# Refining an antibody Fv against a Methylosinus phosphopantetheine-binding protein

The starting design was an antibody Fv, a pair of heavy and light variable domains, modelled against a phosphopantetheine-binding protein from Methylosinus. The binding effects described here, like the structures behind them, came from prediction rather than measurement.

Target sequence: MADDPQEKAKLVEEIIEVIAAEGMVDRTKVTPDATIESLDLKSVDIVMILTALEEKFNVYIPMDGSLQDAKTVEALIGAIAEYVMKEREKQ

Starting design: VH: QVQLQQSGPELVRPGASVKMSCKASGYTFTDYNMHWVKQRPGQALEWIGMIDPKSGGTTLNQKFRGKATLNVDKSSNTAYMQLSSLTSEDSAVYYCARMRLKKDYWGQGTTLTVSS VL: DIQMTQSPASLSASVGETVTITCRASENIGWRITWYQQKQGKSPQLLVYNILILKEGVPSRFSGSGSGTQFSLKINSLQPEDFGGYFCQHADLYTATFGGGTKLEVK

In silico complex, binder last:
């Protein structure tokens, strides 16, 4: 149940939409190998994106090594998706 | 709407104990930790601790270990704090609060006066 | 254990002035800083969370900034209702720590 591939794929798509909307980035440029730098996302954009994700999914996203080490959009999305799926299991 | 309704003011003698309550409504009580905060007149807010209402697990500020005991009653959506061995330094307003993002809510405060 | 050092402890200013209140964390706290306003005799009210995000209904003359260990709350063009107490706070799911507070008084 926690590892449903269709649920994860849907969640990843929702996260991409938030990144594009809050970061004011062309959705087509939000590719797996894109980086925070390549999308021209500043520190303020990251805070806005993370805050919007926490609100959308009603979760707490901790500042830990997975998020701190993420250099690509794929790594960042993966870390966020993992937290959201774990929080849904507790509910 | 979310509300945190705290018990009324307390006047107690030094050396006694007091138990105050915080009744939550308008949300799922077990989904959010409950925090307790002390504020002496004209002074800063001081974090006492928190309790996870789902598990009953607590985290206390080291300063309040042995002073404060936190509990919940899930059936009544009520958090409790007991303060023991009261001294005049315990005279303050005590708040309960739900502290999560923009979804923070504070009770109205309970005034404790420890008087000889 | 994280400590928050807030300054100044008190501040006198006139309506229309711009003021800045600062908080320093004893270690890197990421983005988890919150600012509260507290009127005398009232419980704290959320102003700003996650460094820079205003709670719904908070006037745009309030702004937060900072990163890592150094954070600020700025109030542009002070209004009469802005005088009172201000506190910064860091919290995670398990713990919270408040700054010492700033009393903003009319000059």
């Amino acid at each position: 149940m926690a590892d449903d591939p269709q649920e994860k794929a849907k969640l990843v798509e929702e996260i991409i939409e938030v990144i594009a909307a809050e970061g004011m980035v062309d959705r087509t440029k939000v590719t797996p190998d894109a980086t925070i730098e390549s999308l021209d996302l500043k520190s303020v954009d990251i805070v806005m994106i993370l805050t919007a994700l926490e609100e959308k999914f009603n979760v707490y996203i901790p500042m830990d090594g997975s998020l701190q080490d993420a250099k690509t959009v794929e790594a960042l999305i993966g870390a966020i998706a993992e937290y959201v799926m774990k929080e849904r299991e507790k509910q | 709407q979310v509300q945190l309704q705290q018990s009324g003011p307390e006047l107690v003698r030094p050396g006694a104990s007091v138990k105050m309550s915080c009744k939550a409504s308008g949300y799922t009580f077990t989904d959010y930790n409950m925090h307790w905060v002390k504020q002496r007149p004209g002074q800063a807010l001081e974090w006492i601790g928190m309790i996870d209402p789902k598990s009953g697990g607590t985290t206390l500020n080291q300063k309040f270990r042995g002073k404060a005991t936190l509990n919940v009653d899930k059936s009544s959506n009520t958090a409790y704090m007991q303060l023991s061995s009261l001294t005049s330094e315990d005279s303050a307003v005590y708040y309960c609060a739900r502290m999560r993002l923009k979804k923070d809510y504070w009770g109205q405060g309970t005034t404790l006066t420890v008087s000889s | 254990d994280i400590q928050m050092t807030q300054s100044p402890a008190s501040l006198s200013a006139s309506v229309g002035e711009t003021v800045t209140i600062t908080c320093r964390a004893s270690e890197n706290i990421g983005w988890r800083i919150t600012w509260y306003q507290q009127k005398q005799g009232k419980s704290p009210q959320l102003l700003v969370y996650n460094i820079l995000i205003l709670k719904e209904g908070v006037p745009s003359r309030f702004s937060g900034s900072g990163s890592g260990t150094q954070f600020s709350l700025k109030i542009n063009s002070l209004q009469p209702e802005d005088f009172g107490g201000y506190f910064c706070q860091h919290a995670d799911l398990y713990t919270a720590t408040f700054g010492g507070g700033t009393k903003l008084e009319v000059k």

Numbering runs sequentially along each chain and follows no antibody scheme. Binder residues are labelled heavy or light, and the others belong to the target.

The light chain lay along a target helix. In CDR-L2, light Leu52 touched Val44 and Val47, light Ile53 touched Met48 and Thr51, and light Asn50 hydrogen-bonded to Thr51. In CDR-L1, light Trp31 covered Val47, Leu50 and Met63. Beside it, light Arg32 formed a salt bridge with Glu54 and reached the adjoining loop, resting against Tyr60 and hydrogen-bonding to the Ile61 backbone. Light Leu93 of CDR-L3 also met Tyr60.

From CDR-H3, heavy Arg100 hydrogen-bonded to the Asn58 backbone, heavy Leu101 leaned on Glu54, and heavy Lys102 paired with Glu55. Each step changed the baseline, meaning the best design up to that point, and was compared with it.

## Step 1: Light L93E

The CDR-L3 substitution light L93E was predicted to boost binding. Glutamate packed against Tyr60 as leucine had, which is possible because its carboxylate sits on a short hydrocarbon stem. It also brought a negative charge near the target's Glu87, normally an unfavorable arrangement, so the contacts did not explain the gain. Light Glu93 entered the baseline.

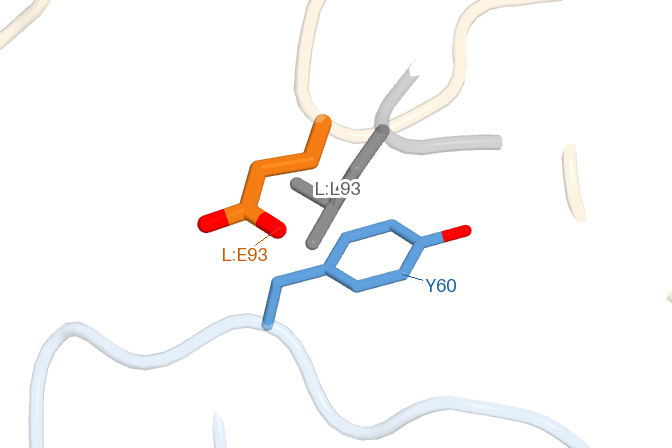
Light L93E beside Tyr60, with the old side chain gray, the new one orange and target residues blue, as in every close-up. Here and below, any dashes link polar atoms that lie close in one sampled model; the description keeps to bonds found in a majority of the models.

## Step 2: Heavy K103S and light E93I

With heavy K103S in CDR-H3 and light E93I, predicted affinity decreased sharply. Neither lysine nor serine at heavy 103 had a steady target contact. Light Ile93 spread across Asn58, Val59 and Tyr60, and the binder shifted its pose.

Heavy Arg100 gained contact with Glu55, heavy Leu101 with Thr51, and heavy Lys102 formed a salt bridge with Glu22. However, heavy Arg100 lost its bond to the Val59 backbone, heavy Lys102 stopped packing against Glu55, and light Trp31 left Leu50. The new contacts apparently did not repay the disruption of the old ones. Both substitutions were dropped.

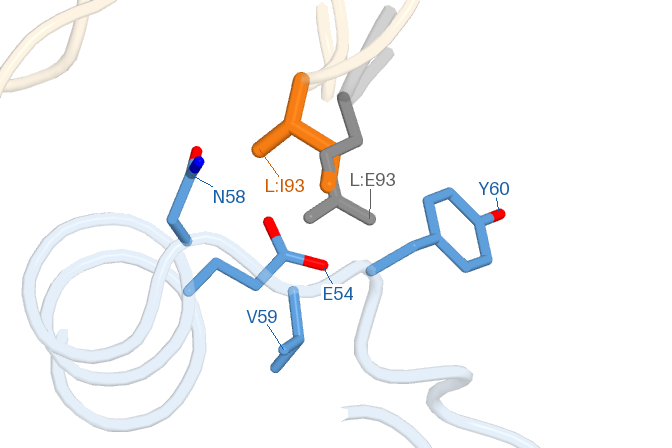
Light E93I near Glu54, Asn58, Val59 and Tyr60, with the old binder laid onto the new pose.

## Step 3: Light W31F

Light W31F, in CDR-L1, left predicted affinity essentially unchanged. The smaller ring kept Val47 and Leu50 but no longer reached Met63, while heavy Arg100 gained a hydrogen bond to the Asn58 backbone. A single aromatic ring seemed adequate for this hydrophobic patch, but it offered no advantage here, and the baseline kept tryptophan.

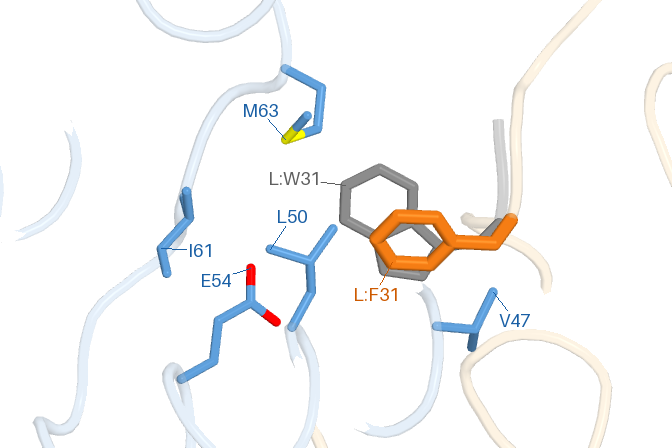
Light W31F among Val47, Leu50, Glu54, Ile61 and Met63.

## Step 4: Heavy R100K and light R32Y

The variant carrying heavy R100K in CDR-H3 and light R32Y in CDR-L1 was predicted to bind more weakly. In the baseline, heavy Arg100 hydrogen-bonded to the backbones of Glu54 and Val59, whereas lysine simply lay against Tyr60. Light Tyr32 preserved the Ile61 backbone bond and packed against Glu54, Tyr60, Ile61 and Pro62, but it replaced the Glu54 salt bridge with a hydrogen bond from an uncharged side chain.

Heavy Leu101 also gained packing on Asn58 and Tyr60, and its backbone bonded to Tyr60. The extra contact may have been worth less than the arginines' polar interactions, although the two losses could not be separated. Neither substitution was kept.

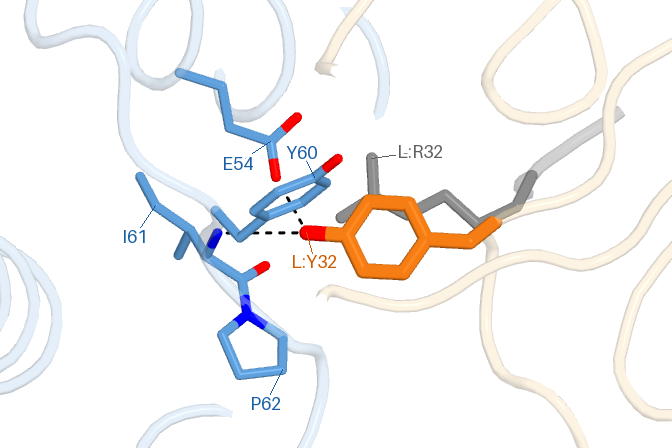
Light R32Y with Glu54, Tyr60, Ile61 and Pro62.

## Step 5: Light G30F and light L52Y

When light G30F in CDR-L1 was combined with light L52Y in CDR-L2, predicted affinity increased. Glycine, which lacks a side chain, had hardly reached Met63, but phenylalanine packed against it. Light Leu52 touched only Val44 in this baseline, and tyrosine extended the contact to Val47.

Methionine's flexible side chain and the branched valines are good partners for aromatic rings, so fuller coverage of nonpolar surface was a plausible cause. The share due to each ring was unknown, and both were carried forward.

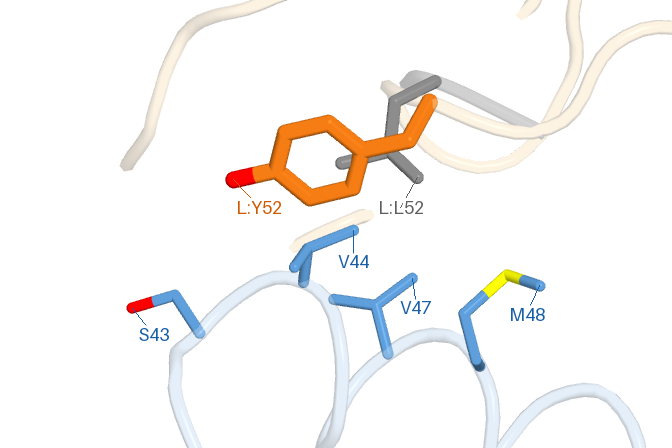
Light L52Y beside Ser43, Val44, Val47 and Met48.

## Step 6: Light Y52H and light D92K

Light Y52H, together with light D92K in CDR-L3, was strongly disfavored by the calculation. Histidine touched Val44 and Met48 but gave up Val47. Lysine at light 92 only grazed Tyr60, as aspartate had, and heavy Arg100 gained packing against Asn58.

A smaller, more polar ring may have suited the valine surface poorly. The charge reversal at light 92 could also have mattered, for example by disturbing its own loop. The baseline stood.

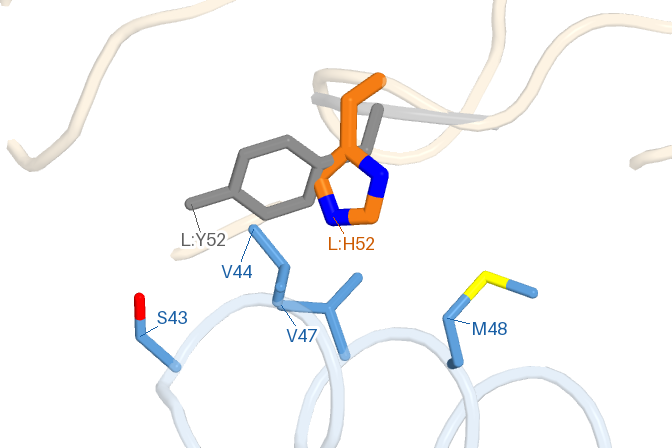
Light Y52H beside Ser43, Val44, Val47 and Met48.

## Step 7: Heavy L101N and light W31F

Heavy L101N in CDR-H3 and light W31F produced a design predicted to bind more tightly. Heavy Leu101 had by now only a faint contact with Glu54 and Glu55, and asparagine was similarly marginal to Thr51 and Glu54. This time light Phe31 retained tryptophan's whole patch of Val47, Leu50 and Met63.

An amide may have been more comfortable than leucine beside these polar residues, or light Phe31 may have fitted better next to the recently added light Phe30. The neutral result of step 3 came from a different baseline and could not settle the question. Both substitutions joined the baseline.

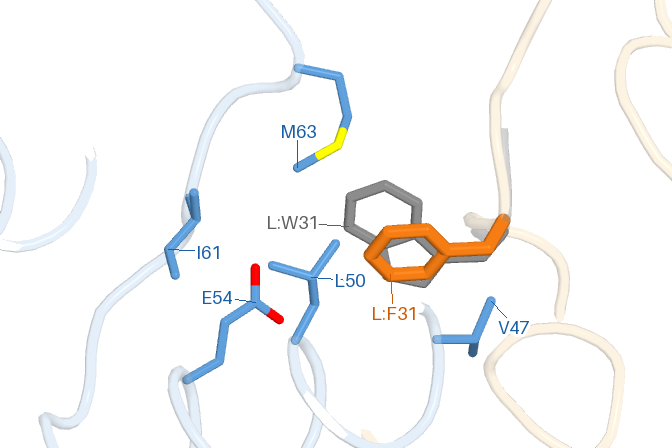
Light W31F with Val47, Leu50, Glu54, Ile61 and Met63 around it.

## Step 8: Light F31L and light D92Y

Light F31L with light D92Y was predicted to diminish binding greatly. Leucine held Val47 and Leu50 but lost Met63, and light Tyr92 found no steady partner. Its neighbor, light Glu93, moved away from Tyr60 and Glu87. Meanwhile heavy Arg100 gained contact with Tyr60, and heavy Lys103 hydrogen-bonded to Asn58.

Losing Met63 had been tolerated in step 3, so that alone was an incomplete explanation. The missing aromatic face, a disturbed CDR-L3, or both may have been responsible. The pair was discarded.

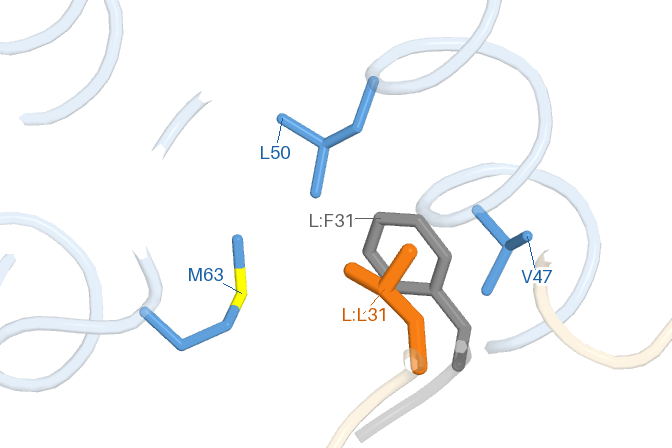
Light F31L facing Val47, Leu50 and Met63.

## Step 9: Heavy R100K

On its own, heavy R100K was predicted to bind about as tightly as the baseline. Arginine had hydrogen-bonded to Asn58 and the Val59 backbone, and lysine kept only the Asn58 bond. Either long, basic donor therefore seemed acceptable. This pointed toward light R32Y as the costlier substitution in step 4, although the baseline had since changed. Arginine stayed.

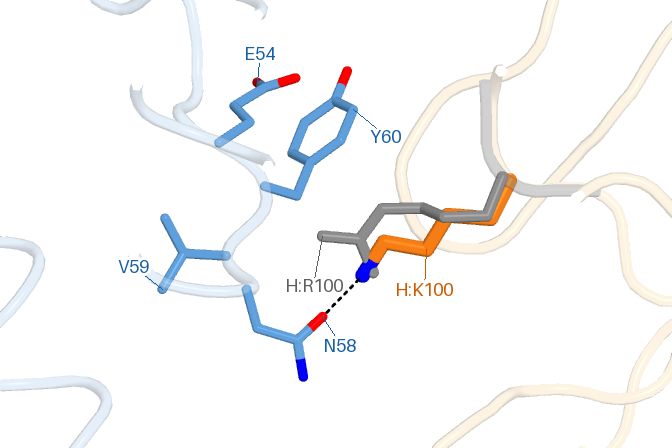
Heavy R100K near Glu54, Asn58, Val59 and Tyr60.

## Step 10: Heavy D31P

The calculation neither favored nor disfavored heavy D31P, in CDR-H1. Aspartate and proline both just brushed Asn58. Removing a charge and constraining the backbone probably mattered little because the position lay at the rim of the interface. The substitution was not adopted.

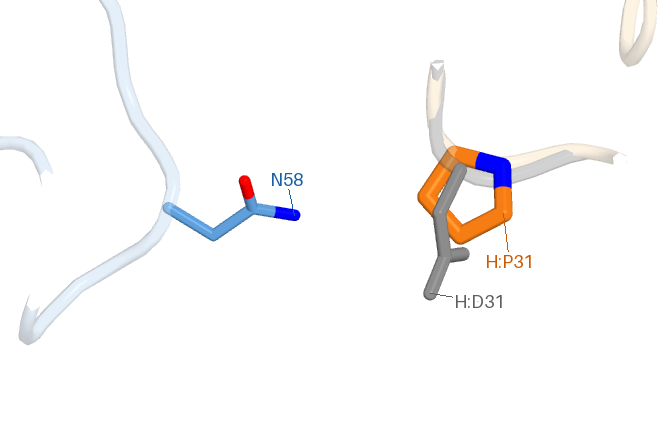
Heavy D31P near Asn58.

## Step 11: Light Y94D

After light Y94D in CDR-L3, predicted affinity remained about the same. Neither residue made lasting contact with the target, which likely explained why exchanging a large ring for a small acid had so little effect. Tyrosine was retained.

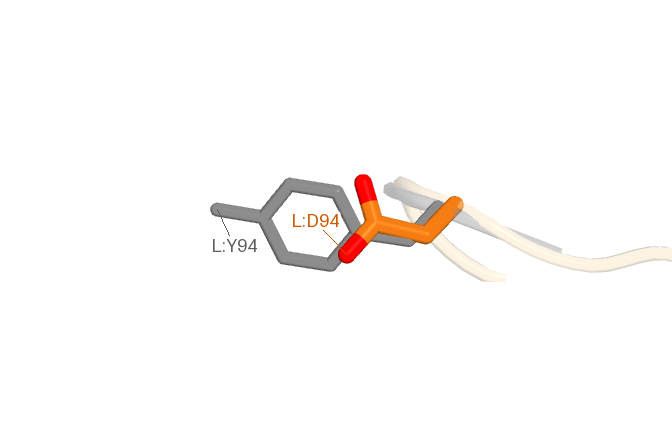
Light Y94D, with no target residue close enough to be drawn.

## Step 12: Heavy D31N

Heavy D31N made the design no more or less likely to bind, by the model. Asparagine has nearly the shape of aspartate without the charge, and it made the same glancing contact with Asn58. Together with step 10, this suggested that the charge at heavy 31 contributed little. The baseline was unchanged.

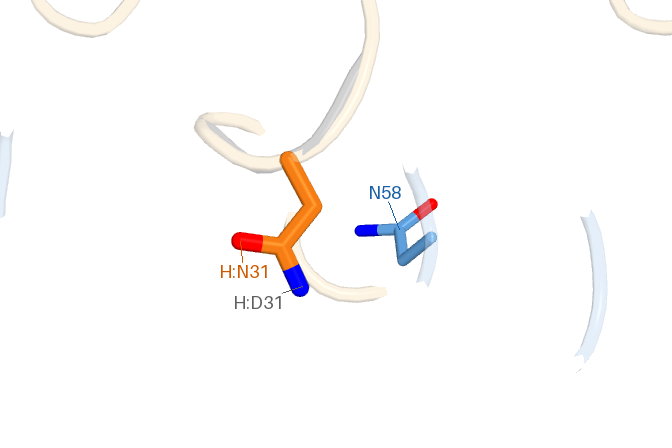
Heavy D31N near Asn58.

## Step 13: Light R32L and light D92G

The combination of light R32L and light D92G was predicted to bind far more weakly. Light Arg32 had supplied the Glu54 salt bridge, a hydrogen bond and packing with Tyr60, and the Ile61 backbone bond. Leucine, whose side chain cannot donate hydrogen bonds, exchanged all of these for contact with Met63.

Light 92 stayed at the fringe of Tyr60. The lost arginine network was the likelier cause, though glycine could also have loosened CDR-L3. Neither substitution was carried forward.

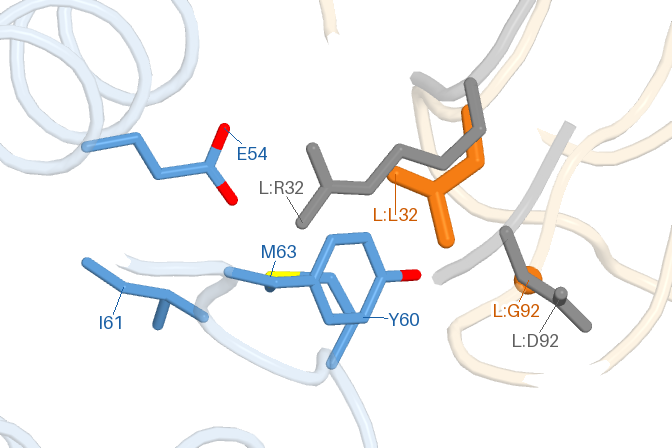
Light R32L and light D92G with Glu54, Tyr60, Ile61 and Met63.

## Step 14: Heavy R100L and light R32L

Heavy R100L paired with light R32L made the design much less likely to bind, by the model. No reliable binding arrangement emerged, so the leucines could not be assigned contacts. The substitutions removed the side chains that had bonded to Asn58 and Val59 from the heavy chain, and to Glu54, Tyr60 and Ile61 from the light chain. These polar groups presumably needed partners that hydrocarbon could not provide. Both arginines remained in the baseline.

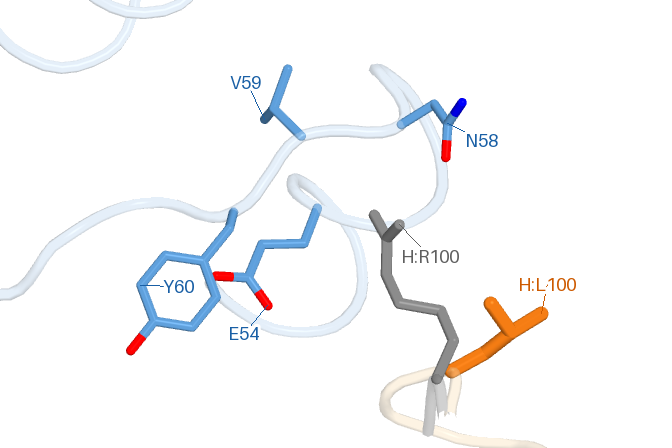
Heavy R100L near Glu54, Asn58, Val59 and Tyr60, with the variant laid onto the earlier design's pose.

## Step 15: Light F30M and light F31E

With light F30M and light F31E in CDR-L1, predicted affinity decreased steeply, and the model could not place the binder with confidence. Light Phe30 had rested on Met63, and light Phe31 on Val47, Leu50 and Met63. Methionine kept a hydrophobic character, but glutamate would have pressed a charge against nonpolar surface, at the cost of shedding its water. That was a likely problem, though it was not tested alone. The phenylalanines were kept.

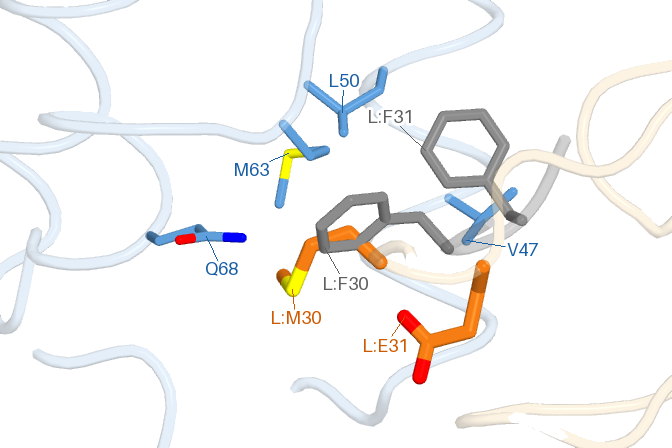
Light F31E and light F30M with Val47, Leu50, Met63 and Gln68.

## Step 16: Light N50L

Light N50L, in CDR-L2, was heavily disfavored by the calculation. Asparagine had hydrogen-bonded to Thr51, and with leucine the binder had no dependable pose. The two side chains are similar in size, so the amide's hydrogen bonding was probably what mattered. As a single substitution, this gave unusually direct evidence for one position's importance in the model. Asparagine stayed.

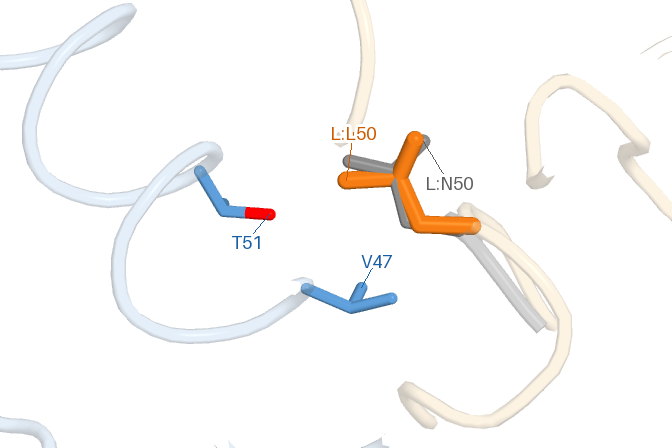
Light N50L near Val47 and Thr51.

## Step 17: Heavy K103H and light D92L

Heavy K103H and light D92L together had no clear effect on predicted binding. Histidine hydrogen-bonded to Glu55, which lysine had only skimmed, while light 92 remained marginal to Tyr60. Heavy Arg100 gained packing with Tyr60, and the light Ala91 backbone bonded to the same residue. Heavy Lys102 lost its packing against Glu55, and light Glu93 was no longer near Glu87.

The gains and losses may have cancelled. The result also suggested that aspartate was not essential at light 92. The baseline was retained.

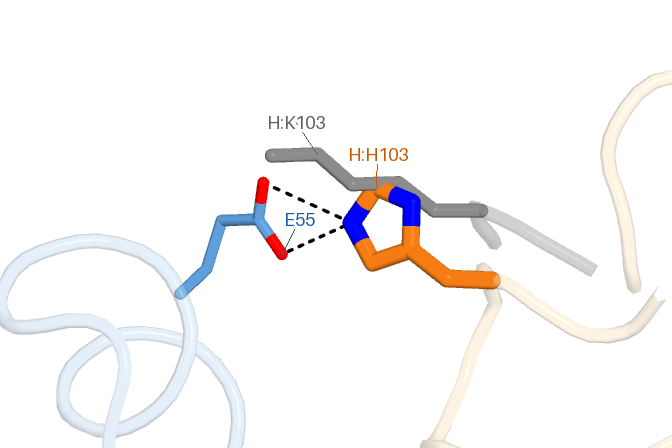
Heavy K103H beside Glu55.

## Step 18: Light D92S and light E93L

Light D92S with light E93L was predicted to diminish binding. Serine, like aspartate, scarcely met Tyr60. Light Leu93 still packed against that ring and removed the like-charge approach to Glu87, so the contacts gave no reason for the decline. The direction agreed with step 1, where glutamate had been favored over leucine, although serine may have contributed. The pair was dropped.

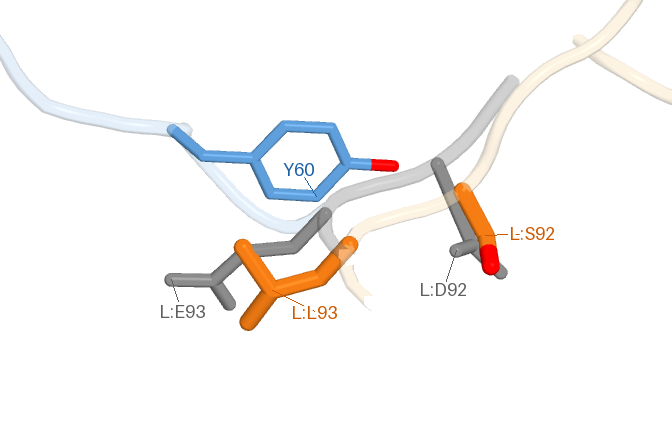
Light E93L and light D92S near Tyr60.

## The final design

The best design overall was the one from step 7, which carried heavy L101N and light G30F, W31F, L52Y and L93E. It was predicted to bind far more tightly than the starting design, and its interface was modelled with confidence.

Final design: VH: QVQLQQSGPELVRPGASVKMSCKASGYTFTDYNMHWVKQRPGQALEWIGMIDPKSGGTTLNQKFRGKATLNVDKSSNTAYMQLSSLTSEDSAVYYCARMRNKKDYWGQGTTLTVSS VL: DIQMTQSPASLSASVGETVTITCRASENIFFRITWYQQKQGKSPQLLVYNIYILKEGVPSRFSGSGSGTQFSLKINSLQPEDFGGYFCQHADEYTATFGGGTKLEVK

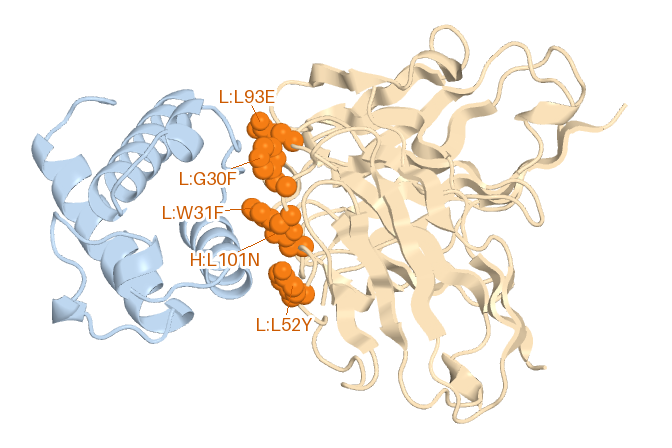
The whole final complex, with the target pale blue, the binder pale orange and the side chains that differ from the start shown as orange spheres.

## What this target wants from a binder

The predictions favored aromatic coverage of the target's nonpolar surface: light Phe30 on Met63, light Phe31 on Val47, Leu50 and Met63, and light Tyr52 on Val44 and Val47. Tryptophan also served at light 31. Light Ile53 covered Met48 and Thr51 but was never varied.

The polar part of the site favored hydrogen-bonding partners: light Asn50 for Thr51, light Arg32 for Glu54, Tyr60 and the Ile61 backbone, and arginine or lysine at heavy 100 for Asn58. Heavy Lys102, also untested, lay against Glu55. Glutamate was preferred to leucine at light 93 despite nearby Glu87, and asparagine at heavy 101 was part of a favored pair. Heavy 31 and light 94 appeared to offer little.

The clearest thing to avoid was leucine at light 50. The calculation also disfavored variants that removed light Arg32, put leucine or glutamate at light 31, or put histidine at light 52, though each included a second substitution. Overall, it favored adding rings over hydrophobic patches while preserving the polar contacts beside them.